The binder covered a patch on the SpoIIAA-like protein from Salinimicrobium where helices meet neighbouring loops, a surface that mixes aliphatic and aromatic side chains with polar and charged ones.

Target sequence: MARPLKTLELEFTVLEFFDNYVISQPREGELLAGKQVAALVEVCSDFYAEKNFVYLSYRVNDYNVNPTIYLNLNEVRNLAGIGVVSRKPSSLNMASFEKRFCKIPYEIFLDLDKALLWTQEVIEEKNKKADL

Starting minibinder, 63 residues: MEISLDELIKFLLKFDSKGFQAQYSSENGEIIFKFIDKKGEIYYLFLRDKDDKIYFEKLEKEQ

Predicted structure:
Amino acid sequence: MARPLKTLELEFTVLEFFDNYVISQPREGELLAGKQVAALVEVCSDFYAEKNFVYLSYRVNDYNVNPTIYLNLNEVRNLAGIGVVSRKPSSLNMASFEKRFCKIPYEIFLDLDKALLWTQEVIEEKNKKADL
Amino acid sequence: MEISLDELIKFLLKFDSKGFQAQYSSENGEIIFKFIDKKGEIYYLFLRDKDDKIYFEKLEKEQ
């Protein structure tokens, strides 16, 4: 079983950092809007610096997302993609709607193993574009 | 009435999202946004997501 390189607790989520992906598990009843995204960008920049990474949202709890938070994520230059992992139908349905707002790679998975395979594909694609 | 994603984005950006909530019903693809404007007034926006299109149904202010 893999262990995170760092665990960070914020008011609205718990983050587990790995070499090229971070798993976020938002807390019950929280809101992800502009303020929360700004905090996530800051802590991810502190950890990854310029290294390409994927953000994985593990949706165990019920929480709210303002879908306009996705509009400017392409400005986070080393964010290669966003993955959502959930077995809850309501979470999967809402994530599908949220995907419409996102300009970077965004995919939805039933289990973490599939999300991790996708993570490597997206990171490899972003690395190729950086070499050109 | 069908609306574009761009029109929906412009609309959502007009509102303060501090009280934002979103609900999705799979029975008919209905989506309800609850949000609070800058004056503290609560609104409900009713949308329908069908066939890769977004339809505006109504906007209601909480009494």

All structures and binding outcomes here were predicted, with no affinity measurements to back them.

At the start, the binder's first helix laid L5, L8, I9, L12 and L13 across target T68, L71, R100 and F101. Binder F20 reached from a loop to target L31, V65, N66 and P67, while strand residues A22, Y24, I31, F33 and I54 covered target P67, N93, M94, F97 and R100. Binder D49 formed a salt bridge with target R100, and D52 made a backbone hydrogen bond to it. Each candidate carried mutations in the template, the best design up to that point, and was compared with it.

The first candidate combined L to F at position 5 with L to P at position 8, and it underperformed badly in silico. Both leucines had touched target F101, with L5 also meeting target R100, but the mutant could not be placed reliably on the target. Proline lacks the backbone NH that a helix needs, which makes it a plausible cause, although the pair did not isolate it.

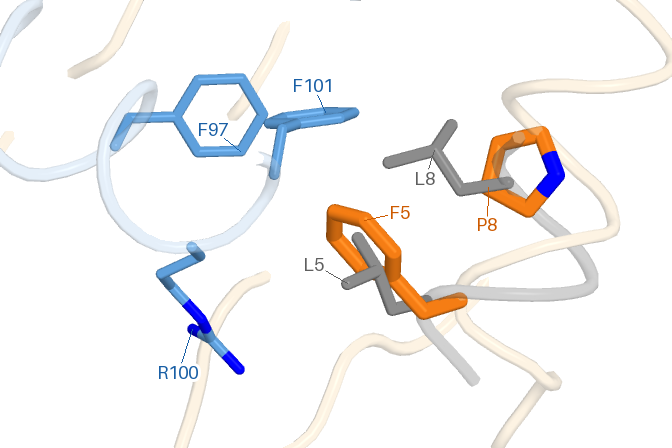
L to F at position 5 and L to P at position 8 near target F97, R100 and F101, with old side chains gray, new ones orange and target residues blue. Throughout, dashed lines are the polar contacts of just the one model drawn; only those that persist from model to model count as bonds in the text.

F to V at position 33 was predicted to weaken binding. From the second strand, the phenylalanine had reached target P67 and F97, whereas valine kept no consistent contact and was probably too short. Binder L8 picked up target F97, but I54 lost it, and binder F20 left target L31.

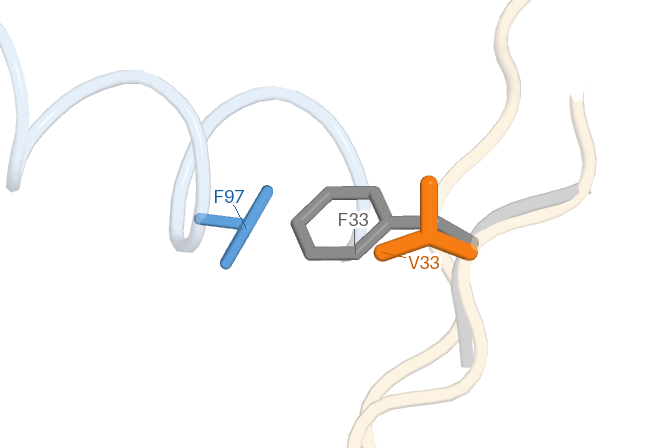
F to V at position 33 beside target F97, with the old binder laid onto the new pose.

With L to Q at position 5 and F to L at position 33, the modelled interface deteriorated. Glutamine exchanged nonpolar contact with target R100 and F101 for a hydrogen bond to the R100 backbone. Leucine at 33 retained target F97 but not P67. Binder L13, F20 and I54 also lost their respective contacts with target L71, L31 and F97. Either mutation could have contributed.

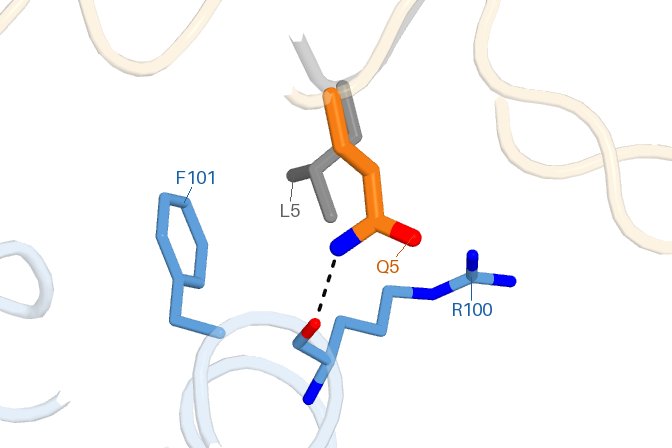
L to Q at position 5, with target R100 and F101.

On its own, L to F at position 5 underperformed in silico. The ring met target R100 and F101 just as leucine had, yet binder L13, F20 and I54 gave up the same contacts as in the previous candidate. The different shape may have changed how the binder sat on the target.

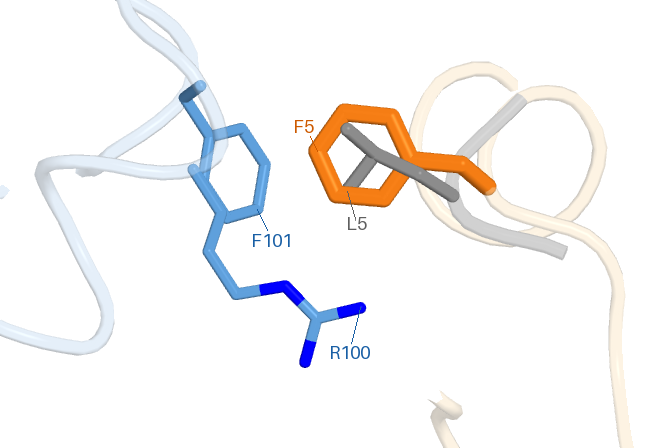
L to F at position 5, with target R100 and F101.

Pairing F to Y at position 20 with K to S at position 53 left predicted binding about the same. Tyrosine kept only target N66 from the loop patch that phenylalanine had covered, and binder L13 lost target L71. Position 53, on the fourth strand, only grazed target R100 with either residue. The contacts did not explain why these losses cost so little.

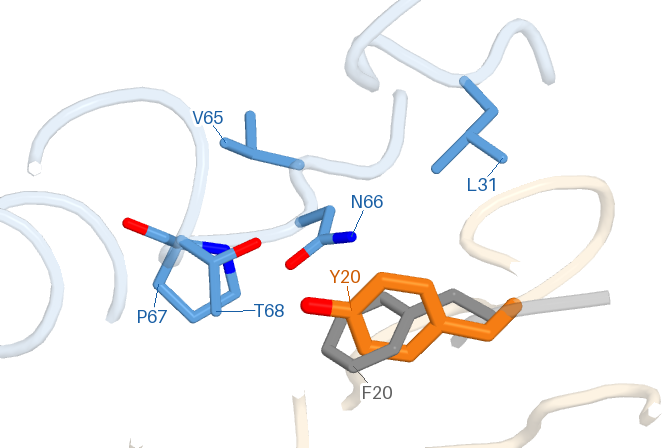
F to Y at position 20 among target L31, V65, N66, P67 and T68.

L to R at position 12, together with F to M at position 20, was predicted to weaken binding sharply. Binder L12 had rested against target T68 and F101, and binder F20 against the loop patch; afterwards no dependable binding arrangement emerged. A charge in the nonpolar face of the helix could be costly, but so could removing the ring, and the effects were not separated.

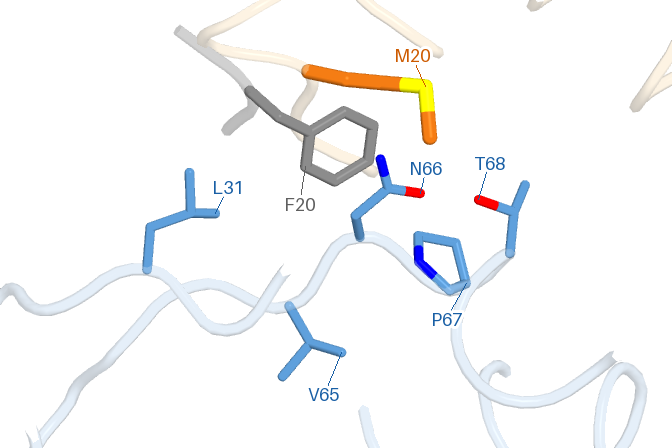
F to M at position 20 among target L31, V65, N66, P67 and T68.

The candidate with I to Y at position 9 and Q to H at position 21 fell far below the template in silico, and its placement on the target was uncertain. Binder I9 had lain against target L71 and F101, while binder Q21 had only brushed target N64. Crowding by tyrosine was a reasonable guess, though histidine could not be cleared.

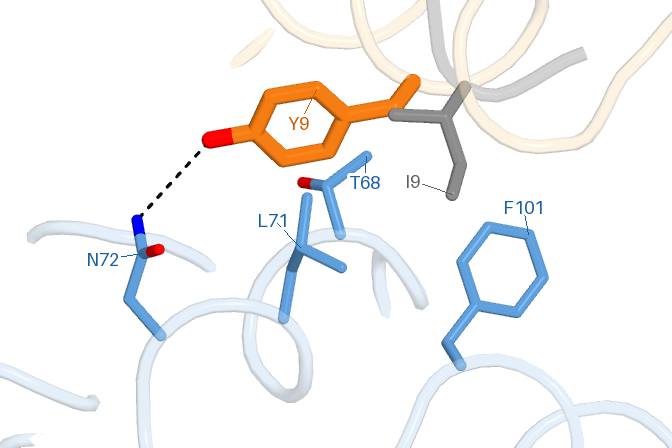
I to Y at position 9 near target T68, L71, N72 and F101.

K to Y at position 53 made no appreciable difference in silico. Like lysine, tyrosine hardly reached target R100, which suggested a peripheral position. The binder did shift, with L8 gaining target F97 and F20 losing target L31, V65 and P67. The starting design remained the template.

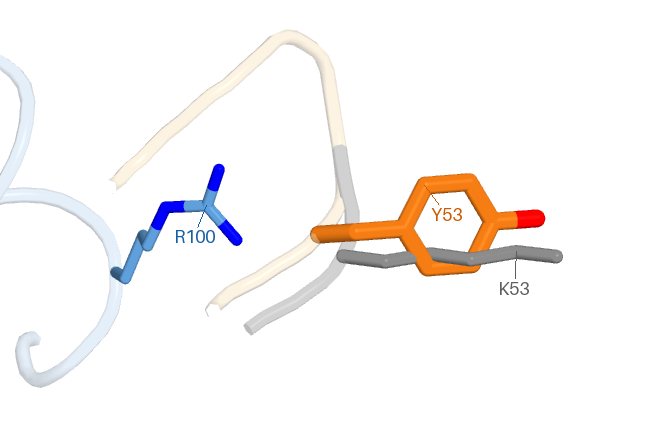
K to Y at position 53, with target R100.

A to V at position 22 was predicted to strengthen binding, and this candidate became the template. Alanine, on the first strand, had touched target M94; the binder now moved, and valine met target N66 instead. Binder D16 gained a hydrogen bond to target T68, binder Q23 gained one to target N64, and binder Q21 reached target L31. In exchange, binder L8 left target F101, and F20 left target L31 and V65. Valine suits strands, and its added bulk may have favored a position that engaged more of this one with the target's loops.

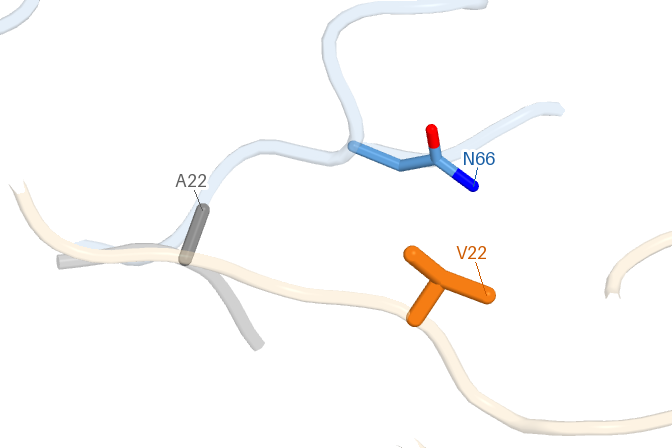
A to V at position 22 beside target N66, with the old binder laid onto the new pose.

After D to N at position 52, the modelled interface deteriorated. This loop residue had only marginal contact with target R100 before and after. The losses lay elsewhere, as binder D16, Q21 and V22 let go of target T68, L31 and N66, respectively. Removing a negative charge near the arginine may have mattered, but the local contacts offered no clear explanation.

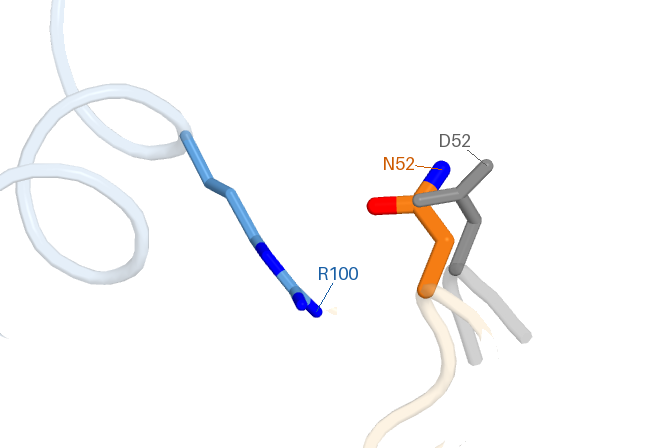
D to N at position 52, with target R100.

F to Y at position 33 with I to F at position 54 underperformed by a wide margin in silico. Tyrosine kept target P67 but lost F97, while the new ring at 54 settled against target F97 and R100, which isoleucine had only skimmed in this template. Binder L5 lost target R100, Q21 lost target L31, and Q23 lost its hydrogen bond to target N64. The hydroxyl may have fitted a nonpolar site poorly, or the enlarged side chains may have competed for room.

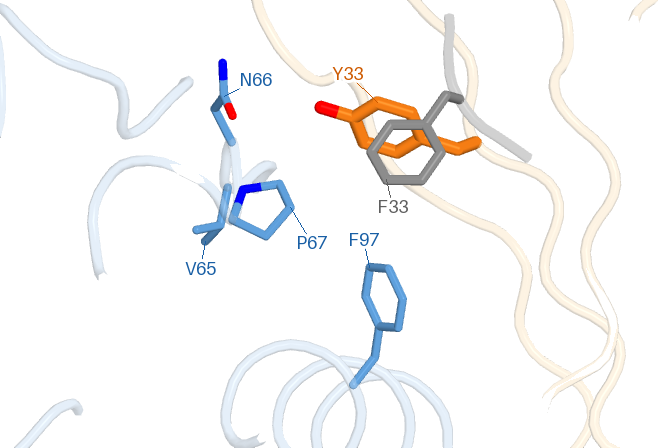
F to Y at position 33 among target V65, N66, P67 and F97.

For L to I at position 5, the prediction was much weaker binding. Isoleucine still met target R100 and F101, and binder L8 and I54 even gained contact with target F101 and R100, respectively, although binder Q23 lost its hydrogen bond to target N64. These changes hardly accounted for so large a drop. Since phenylalanine had also fared worse, leucine's particular shape seemed to matter.

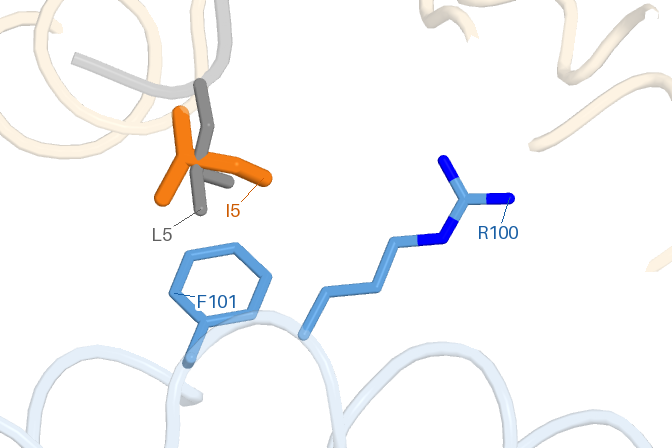
L to I at position 5, with target R100 and F101.

D to E at position 16 outperformed the template in silico and was carried forward. Both acids, on the first helix, hydrogen-bonded to target N66 and T68, but glutamate also lay against T68. Its extra methylene probably added packing while leaving the carboxylate within reach of the same partners.

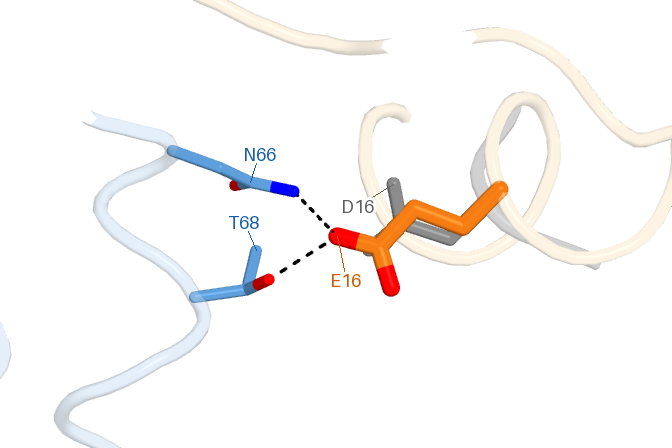
D to E at position 16, with target N66 and T68.

The modelled interface deteriorated with L to Y at position 13 and K to W at position 53. Tyrosine touched target T68 and L71 as leucine had, and tryptophan stayed at the fringe of target R100, so the contacts did not explain the result. Earlier tolerance at 53 pointed tentatively to position 13, though neither mutation was tested alone.

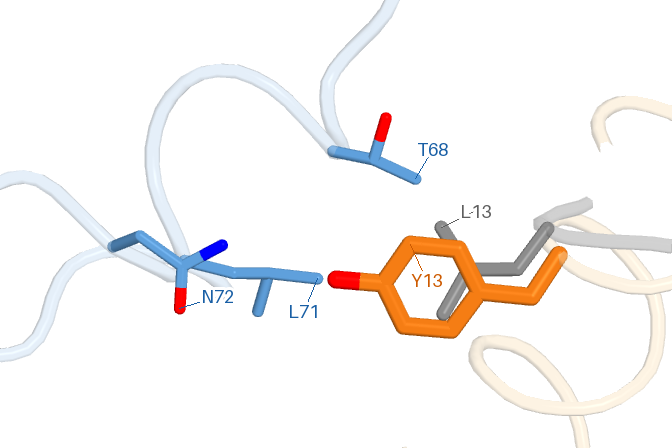
L to Y at position 13 near target T68, L71 and N72.

F to D at position 33 was predicted to weaken binding greatly. Aspartate made no lasting contact where the ring had met target P67 and F97. Binder L8 and D49 gained contact with target F97, and L8 with target F101, without making up the loss. As with valine, the side chain was probably too short, and here it also brought charge into a nonpolar site.

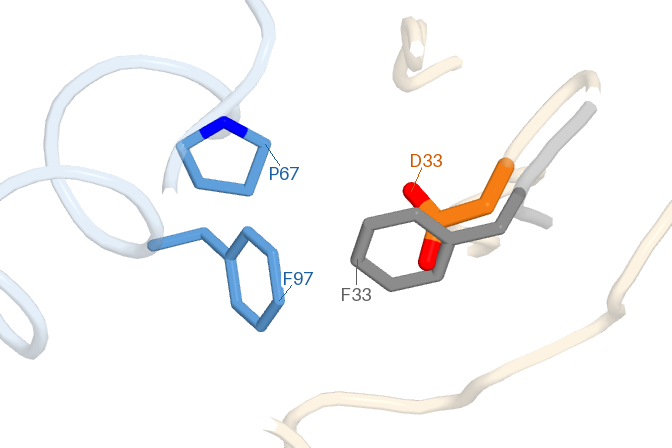
F to D at position 33, with target P67 and F97.

With Q to M at position 23 and Y to F at position 24, the modelled interface improved, and both mutations entered the template. Methionine kept glutamine's contact with target N64 and added target L31, a natural partner for a flexible nonpolar chain. Binder Y24 had by now lain against target V65, P67, M94, F97 and E98. Phenylalanine kept all of these but lost the hydrogen bonds to target E98 and to the backbones of V65 and M94. Binder S26 also gained target N93. Nonpolar fit apparently outweighed the lost bonds, but neither mutation could be credited separately.

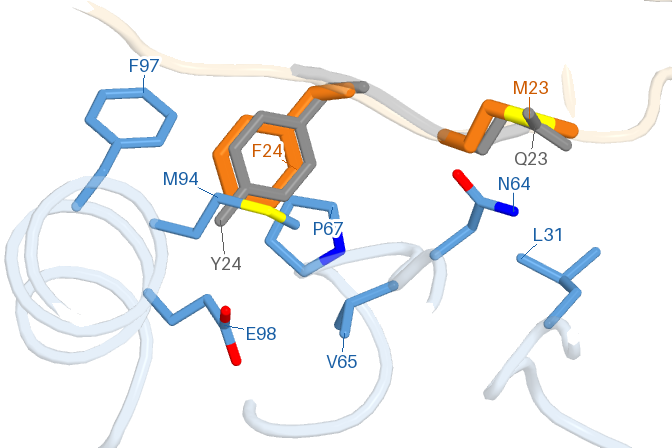
Y to F at position 24 and Q to M at position 23 among target L31, N64, V65, P67, M94, F97 and E98.

I to R at position 9 underperformed in silico. Arginine preserved the contacts with target L71 and F101 and added a hydrogen bond to the target R100 backbone, while binder L8 regained target F101. The additions may not have paid for putting a long, charged side chain where compact isoleucine had fitted.

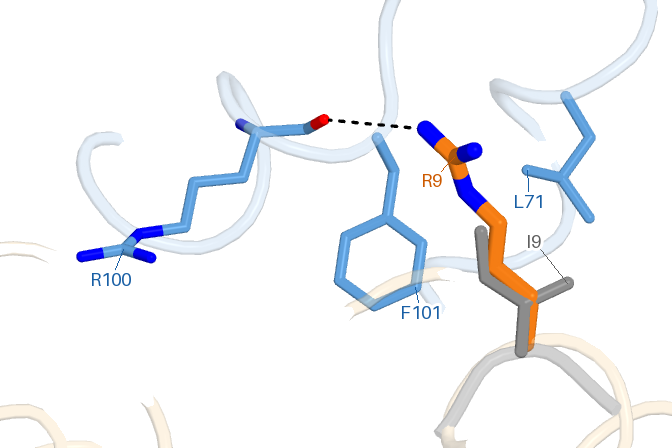
I to R at position 9, with target L71, R100 and F101.

Predicted binding held roughly steady with S to V at position 26, and the template was kept. Both residues touched target N93 and M94 from the first strand, so a more hydrophobic side chain appeared to add little there.

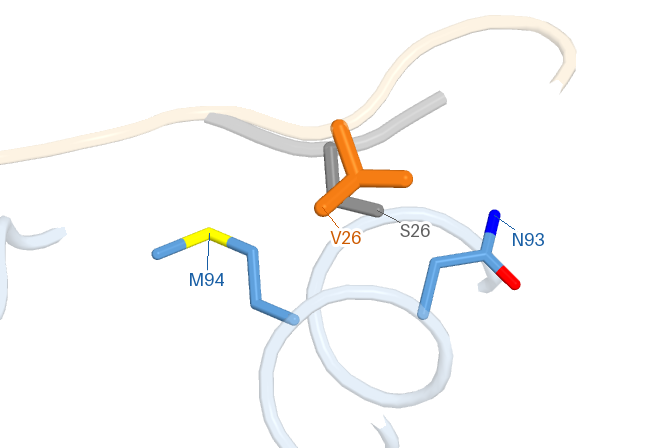
S to V at position 26, with target N93 and M94.

The best design overall carried D to E at position 16, A to V at position 22, Q to M at position 23 and Y to F at position 24. It far outperformed the starting design in silico, and its interface was modelled with confidence.

Final sequence: MEISLDELIKFLLKFESKGFQVMFSSENGEIIFKFIDKKGEIYYLFLRDKDDKIYFEKLEKEQ

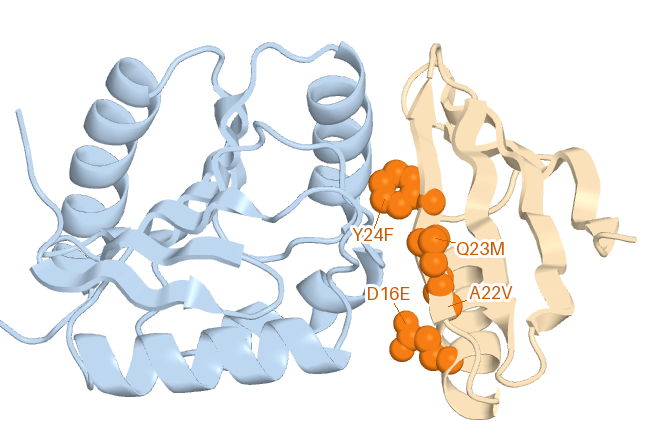
The whole final complex, with the target pale blue, the binder pale orange and side chains that differ from the start shown as orange spheres.

The predictions favored aliphatic side chains on the binder's first helix, with L5, I9, L12 and L13 covering target T68, L71, R100 and F101. They favored phenylalanine at binder position 33 against target P67 and F97, with binder I31 and I54 also meeting F97. On the first strand, the preferred set was V22 against target N66, M23 against target L31 and N64, and F24 across target V65, P67, M94, F97 and E98. The favored polar groups were binder E16, bonded to target N66 and T68, and the acidic D49 and D52 beside target R100, although D49 was never varied. Binder positions 26 and 53 appeared to allow some freedom.

The predictions argued against shortening or charging binder position 33, replacing leucine at 5 even with a similar residue, putting arginine at 9, and neutralizing D52. Proline or extra bulk within the helix's contact face also looked risky, though much of that evidence came from paired mutations. Close nonpolar fit, with well-placed acids alongside, was favored over simply adding contacts or hydrogen bonds.